The target is phasin from Aurantimonadaceae.

Target sequence: MSETRGDPFAMPNAQSMLGMDPSQMNETFRSMTQKSMEQSKEAYGRMKAAADEATKALESTMENAHQGSLQLSKRAIDAMRTNAELGFQHLDSMMTAKTFAEMIEMQTAYVRKQVEMATDQVKEMQTLTQAVAQDMMKPGRDAFQKASKGN

Starting nanobody, numbered sequentially along the chain: QVQLVESGGGSVQAGGSLRLSCAASGSRYRLDAMGWFRQAPGKEREGVAALFTYTGSTYYANSVKGRFTVSLDNAKNTVYLQMNSLKPEDTALYYCAADLFLSYKALKPEGYNYWGQGTQVTVSA

The predicted pose of the binder on its target:
Amino acid sequence: MSETRGDPFAMPNAQSMLGMDPSQMNETFRSMTQKSMEQSKEAYGRMKAAADEATKALESTMENAHQGSLQLSKRAIDAMRTNAELGFQHLDSMMTAKTFAEMIEMQTAYVRKQVEMATDQVKEMQTLTQAVAQDMMKPGRDAFQKASKGN
Amino acid sequence: QVQLVESGGGSVQAGGSLRLSCAASGSRYRLDAMGWFRQAPGKEREGVAALFTYTGSTYYANSVKGRFTVSLDNAKNTVYLQMNSLKPEDTALYYCAADLFLSYKALKPEGYNYWGQGTQVTVSA
């Protein structure tokens, strides 16, 4: 059965060994090749999407680090401004004292105020530092979750 | 933001009593001085009573000594003014005032940075 089907590679016994006619064999290879190309396109698309998400996460992480540094710096400056303002108010109040005993009472009260201020400012900075640290970690966590789910 | 809210004002006959309350809230730091002021129509605001919250020291205007008592409830962050033996000349708008720092201008408005809205006290003859 030597029919030429217009294929210059019309083949001999190898095609017949599987019990398939030549047109079924060619369609099978064409289908396998097309499926392989579609799977490669999908794999490339998933890899590109993962790379895009990783790039966005890196950019967001760097922006969050910069914004966090600015927030921490602003809070420290605000604390210094508050301490200076209260210090001036304390000095103004000291001018109203008429006896040494009154001056000691006012200075003792101010020392307590300074401890209260320092405690509050430390707690505030710890809270802000934790929030900044979480914001810096969030883009990487989100990118990891999307990559593991997006397949 | 420090907020001072007065209550307890009203009308009473001469010789009667009233108790004013001032609840402080929103202060980031302890208020070391709290006081009561009053302003009658056509008059300047004057100091009535003051308290230093750390020591419990009290100060009174001469016109109210022996009749008015200022006190503090630290748990409620509330200062009280007990007004006894009220006279028609005690009729005024009563203000609560507070400050973060002690000041030995305890009965002067300049010693206080925070003020309430006031509560009216009217004493009829």
């Amino acid at each position: 059965m030597s029919e030429t089907r217009g294929d210059p590679f019309a083949m001999p016994n190898a095609q017949s060994m599987l019990g398939m006619d030549p047109s079924q064999m060619n369609e099978t290879f064409r289908s396998m090749t097309q499926k392989s190309m579609e799977q490669s396109k999908e794999a490339y698309g998933r890899m590109k999407a993962a790379a895009d998400e990783a790039t966005k996460a890196l950019e967001s992480t760097m922006e969050n680090a910069h914004q966090g540094s600015l927030q921490l710096s602003k809070r420290a400056i605000d604390a210094m401004r508050t301490n200076a303002e209260l210090g001036f108010q304390h000095l103004d109040s000291m001018m109203t004292a008429k006896t040494f005993a009154e001056m000691i009472e006012m200075q003792t009260a101010y020392v307590r105020k300074q401890v209260e201020m320092a405690t509050d400012q430390v707690k505030e900075m710890q809270t802000l530092t934790q929030a900044v640290a979480q914001d810096m970690m969030k883009p990487g966590r989100d990118a990891f979750q999307k990559a593991s789910k997006g397949n | 933001q420090v907020q001072l809210v007065e209550s307890g004002g009203g009308s009473v006959q001469a010789g009667g009593s009233l108790r004013l309350s001032c609840a402080a809230s929103g202060s980031r730091y302890r208020l070391d001085a709290m006081g009561w002021f009053r302003q009658a129509p056509g008059k300047e605001r004057e100091g009535v009573a003051a308290l230093f919250t750390y020591t419990g020291s009290t100060y009174y205007a001469n016109s109210v000594k022996g009749r008015f008592t200022v006190s503090l409830d630290n748990a409620k962050n509330t200062v009280y003014l007990q007004m006894n033996s009220l006279k028609p000349e005690d009729t005024a708008l009563y203000y609560c005032a507070a400050d973060l720092f002690l000041s030995y201008k305890a009965l002067k408005p300049e010693g206080y940075n925070y003020w309430g809205q006031g509560t009216q006290v009217t004493v009829s003859a």

All structures and binding outcomes here are computed predictions, and none comes from an experiment.

## Variant 1

The binder receives tyrosine in place of Arg28, arginine in place of Tyr29 and glutamate in place of Tyr54. It is predicted to bind more weakly than the starting design, which remains the incumbent.

Originally, Arg28 forms salt bridges with target Asp120 and Glu124, Tyr29 lies against target Leu86, Glu116, Met117 and Asp120, and Tyr54 hydrogen-bonds to target Arg112. The variant has no reliable pose, so lost charge pairing and aromatic packing are only inferred causes.

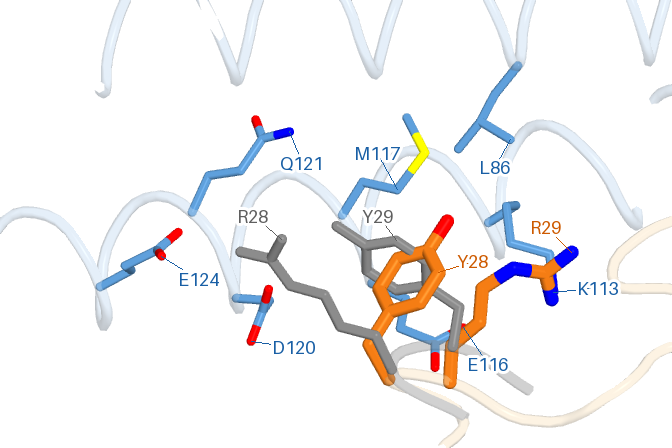
Tyrosine in place of Arg28 and arginine in place of Tyr29, overlaid on the incumbent's pose, with old side chains gray, new ones orange and target residues, including Asp120 and Glu124, blue. Each close-up shows one of several predicted models, with close polar atoms joined by dashes; some don't hold up in repeat predictions, and the text doesn't count them.

## Variant 2

Arginine in place of Tyr29, asparagine in place of Thr55 and threonine in place of Lys105 together come out behind in the prediction.

In the incumbent, binder Lys105 rests against target Thr96, while Thr55 only grazes the target. The new contacts are uncertain, but both variants so far lose the Tyr29 ring, which may suit target Leu86 and Met117 better than a charged group does.

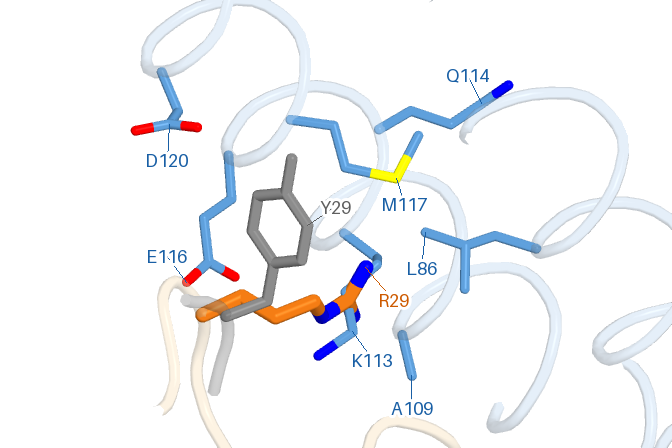
Arginine in place of Tyr29, overlaid on the incumbent's pose near target Leu86, Met117 and Asp120.

## Variant 3

Leucine in place of Phe101 and tryptophan in place of Tyr104, both in CDR3, are predicted to stabilize the complex greatly. This variant becomes the incumbent.

Leu101 keeps phenylalanine's contacts with target Leu86, Gln89, His90 and Tyr110, and adds Lys113. Trp104 gives up a hydrogen bond to target Glu105 but still bonds to Thr96, and its packing extends from target Thr96, Glu102 and Met106 to Ala97 and Lys98. Elsewhere, binder Tyr29 and Asp99 gain hydrogen bonds to target Gln121 and Gln89, respectively, and Leu100 takes over from Tyr29 against target Leu86. The broader indole and more flexible leucine plausibly improve the fit, though their contributions cannot be separated.

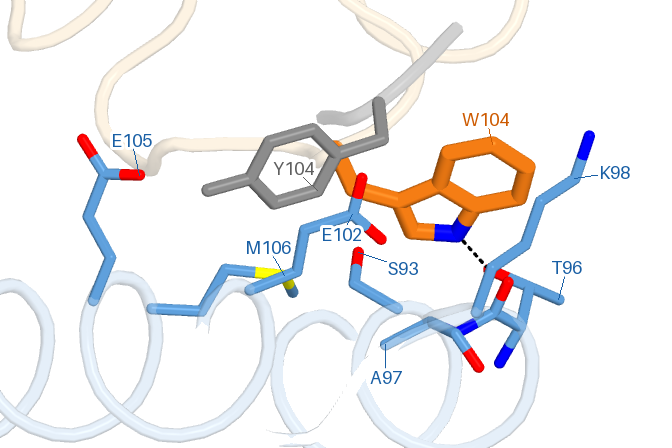
Tryptophan in place of Tyr104, with target Thr96, Ala97, Lys98, Glu102 and Met106.

## Variant 4

With serine in place of Arg30 and asparagine in place of Ser103, the binder is predicted to bind much more weakly.

Ser30 preserves the backbone hydrogen bonds to target Lys113 and Glu116 and adds a side-chain bond to Glu116. Ser103 only brushes target Ser93 and Met106, whereas Asn103 lies against target Gln89. The pose shifts, and despite some new packing elsewhere, binder Asp99 and Leu101 both lose contact with Gln89. That rearrangement may explain the setback.

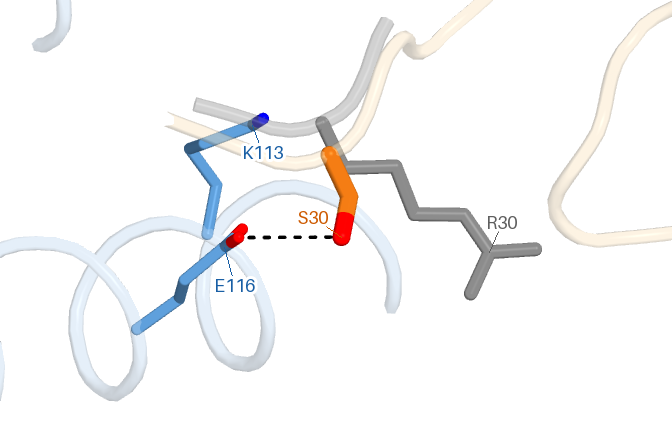
Serine in place of Arg30, beside target Lys113 and Glu116.

## Variant 5

This variant combines lysine in place of Arg30, threonine in place of Asp99 and asparagine in place of Ser103. It comes out far behind in the prediction.

No dependable pose emerges. Removing Asp99 may cost its hydrogen bond to target Gln89. Asn103 also falls under suspicion after appearing in two large setbacks, although neither isolates it.

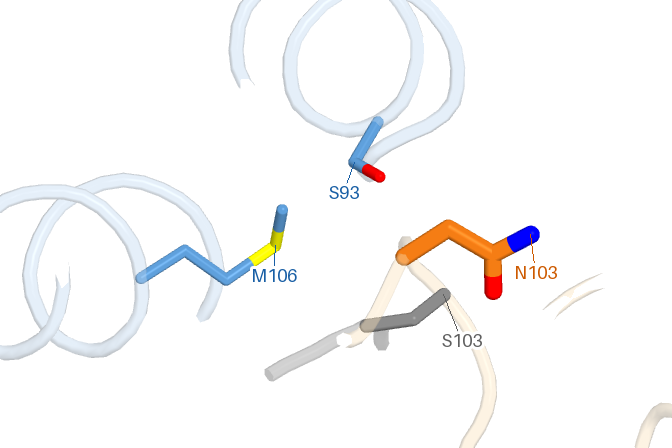
Asparagine in place of Ser103, overlaid on the incumbent's pose near target Ser93 and Met106.

## Variant 6

Serine in place of Arg30, phenylalanine in place of Leu31 and valine in place of Ala106 give a binder predicted to bind more tightly. All three edits carry forward.

Arg30 bonds to target Lys113 and Glu116 through its backbone alone, while serine's small hydroxyl side chain adds bonds to both. Binder positions 31 and 106 make no persistent target contact before or after, so any effect there is probably indirect. Serine's presence here also points to Asn103 as the likelier liability in variant 4.

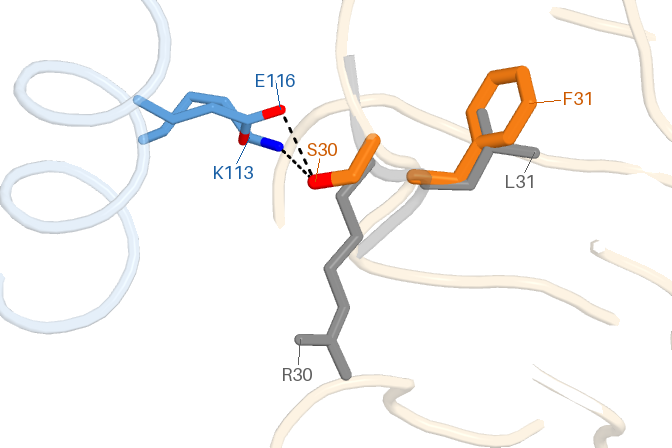
Serine in place of Arg30 and phenylalanine in place of Leu31, with target Lys113 and Glu116.

## Variant 7

Tryptophan in place of Tyr29 and isoleucine in place of Tyr54 are predicted to destabilize the complex severely.

The incumbent's Tyr29 hydrogen-bonds to target Gln121, and Tyr54 lies against target Arg112. Tryptophan lacks the hydroxyl, and isoleucine offers arginine no aromatic face. Either could matter, but the variant cannot be placed reliably.

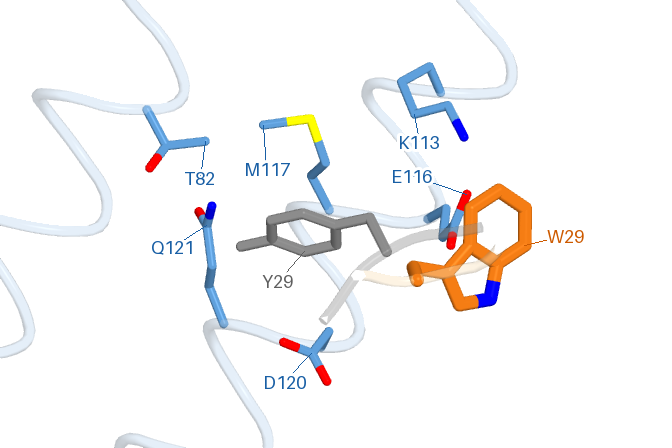
Tryptophan in place of Tyr29, overlaid on the incumbent's pose near target Met117, Asp120 and Gln121.

## Variant 8

The edits are glutamate in place of Leu100 and tyrosine in place of Asn113. The prediction puts this variant far behind.

In the incumbent, binder Leu100 meets target Leu86, and binder Asn113 hydrogen-bonds to target Gln89. The new pose is unresolved, but a charge beside leucine and a bulky ring at a compact polar contact could each be costly.

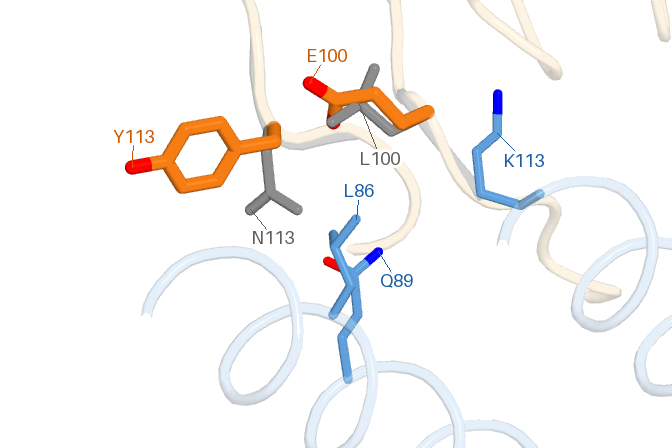
Glutamate in place of Leu100 and tyrosine in place of Asn113, overlaid on the incumbent's pose near target Leu86, Gln89 and Lys113.

## Variant 9

A binder with glutamate in place of both Ser30 and Leu100, plus asparagine in place of Leu102, is predicted to bind far more weakly.

The two leucines normally cover target Leu86 and Ala109, nonpolar partners that probably suit polar replacements poorly. Glu30 might also repel target Glu116, to which serine bonds. No trustworthy pose confirms either idea.

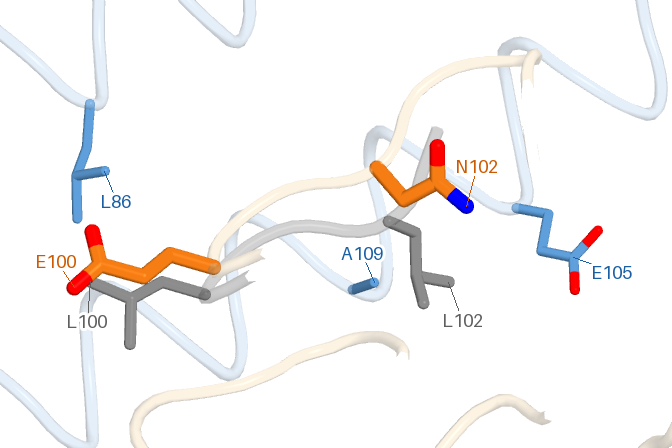
Glutamate in place of Leu100 and asparagine in place of Leu102, overlaid on the incumbent's pose near target Leu86 and Ala109.

## Variant 10

Pairing leucine in place of Arg28 with valine in place of Leu102 is predicted to destabilize the complex greatly.

Leucine cannot reproduce arginine's salt bridges to target Asp120 and Glu124, and the shorter valine may not reach target Ala109. The variant's own contacts remain uncertain.

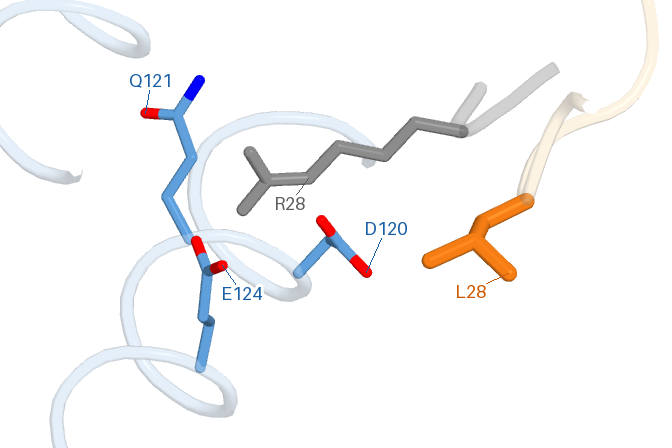
Leucine in place of Arg28, overlaid on the incumbent's pose near target Asp120 and Glu124.

## Variant 11

Tyrosine in place of Arg28, leucine in place of Phe52 and methionine in place of Leu102 leave the binder far behind in the prediction.

The incumbent's Phe52 and Leu102 contact target Glu105 and Ala109, respectively. Without a credible pose, the fate of those contacts is unknown, but losing Arg28's positive charge is again a plausible cause.

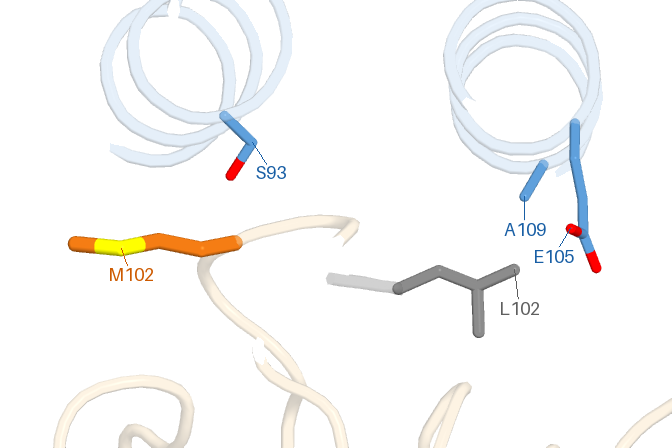
Methionine in place of Leu102, overlaid on the incumbent's pose near target Ser93, Glu105 and Ala109.

## Variant 12

Given lysine in place of Tyr29 and valine in place of Leu102, the nanobody is predicted to bind much more weakly.

Its placement is unclear. Lysine could in principle pair with target Glu116 or Asp120, but tyrosine's flat ring may matter more there than charge. Valine may also loosen the packing at target Ala109.

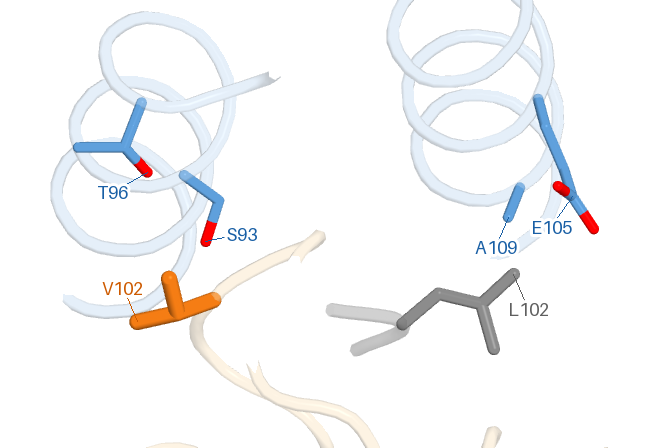
Valine in place of Leu102, overlaid on the incumbent's pose near target Glu105 and Ala109.

## Variant 13

This variant carries histidine in place of Tyr29, proline in place of Ser30 and tyrosine in place of Leu102. It comes out far behind in the prediction.

Proline has neither a backbone NH nor a hydroxyl, so it probably disrupts bonding to target Lys113 and Glu116. Histidine may fall short of target Gln121, and tyrosine may crowd target Ala109. No settled pose distinguishes these possibilities.

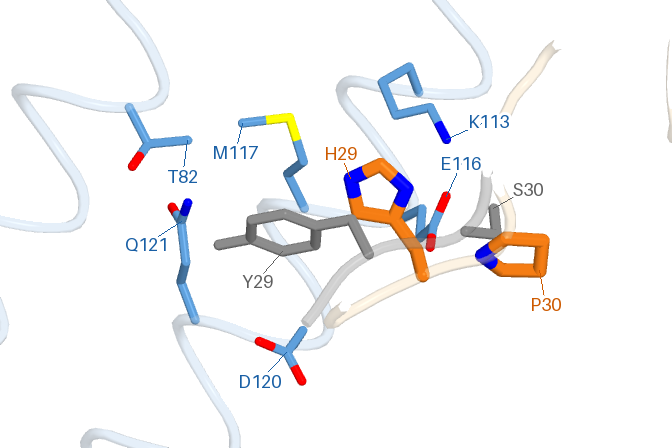
Histidine in place of Tyr29 and proline in place of Ser30, overlaid on the incumbent's pose near target Lys113, Glu116 and Gln121.

## Variant 14

Phenylalanine in place of Tyr29, leucine in place of Asp32 and isoleucine in place of Leu101 are predicted to destabilize the complex sharply.

The edits remove the hydroxyl that bonds to target Gln121 and the carboxylate that pairs with target Lys113, and they reshape a well-surrounded leucine. Any of these could contribute, as the new arrangement is uncertain.

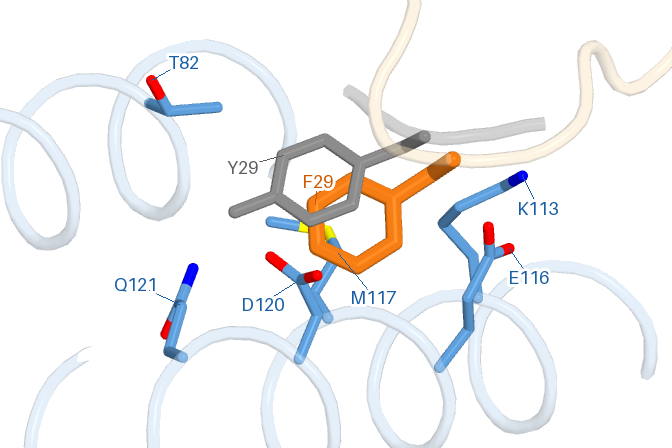
Phenylalanine in place of Tyr29, overlaid on the incumbent's pose near target Met117 and Gln121.

## Variant 15

With isoleucine in place of Ala33 and leucine in place of Phe52, the binder comes out ahead in the prediction and becomes the incumbent.

Position 33 has no lasting target contact in either form, and Leu52 only skims target Glu105, against which phenylalanine packs. Binder Tyr54 replaces Leu102 at target Ala109, and Trp104 gains a backbone hydrogen bond to target Thr96. The edited residues' contacts do not explain the gain, which may reflect a resettling of the loops.

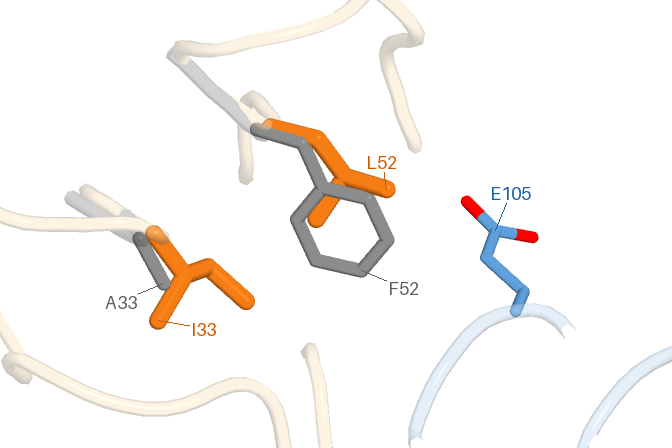
Isoleucine in place of Ala33 and leucine in place of Phe52, with target Glu105.

## The resulting design

Variant 15 is the best overall and is predicted to bind far more tightly than the start, with a confidently modelled interface. It accumulates Ser30, Phe31, Ile33, Leu52, Leu101, Trp104 and Val106.

Final sequence: QVQLVESGGGSVQAGGSLRLSCAASGSRYSFDIMGWFRQAPGKEREGVAALLTYTGSTYYANSVKGRFTVSLDNAKNTVYLQMNSLKPEDTALYYCAADLLLSWKVLKPEGYNYWGQGTQVTVSA

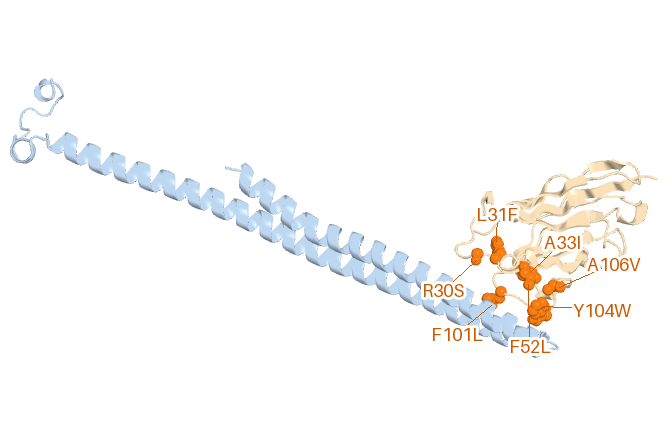
The final complex, with the target pale blue, the binder pale orange and side chains that differ from the start as orange spheres.

## What the predictions favor

In the binder's CDR1, the predictions favor complementary charges and hydrogen bonds. Positive Arg28 faces target Asp120 and Glu124, while Tyr29 supplies a ring for target Met117 and a hydroxyl for Gln121. Small, polar Ser30 bonds to target Lys113 and Glu116, and acidic Asp32 pairs with that lysine. In CDR2, aromatic Tyr54 covers target Ala109 and Arg112 and bonds to Glu105.

In CDR3, they favor leucines at 100, 101 and 102 against target Leu86, Tyr110 and Met106, respectively, and a broad tryptophan at 104 beside target Thr96 and Ala97. The binder's short, polar Asp99 and Asn113 hold target Gln89.

The predictions disfavor variants that remove the charge at binder position 28 or 32, replace Tyr29 or Leu102, put glutamate at 100, or introduce asparagine at 103. Because every variant combines edits, these preferences for single positions remain inferences.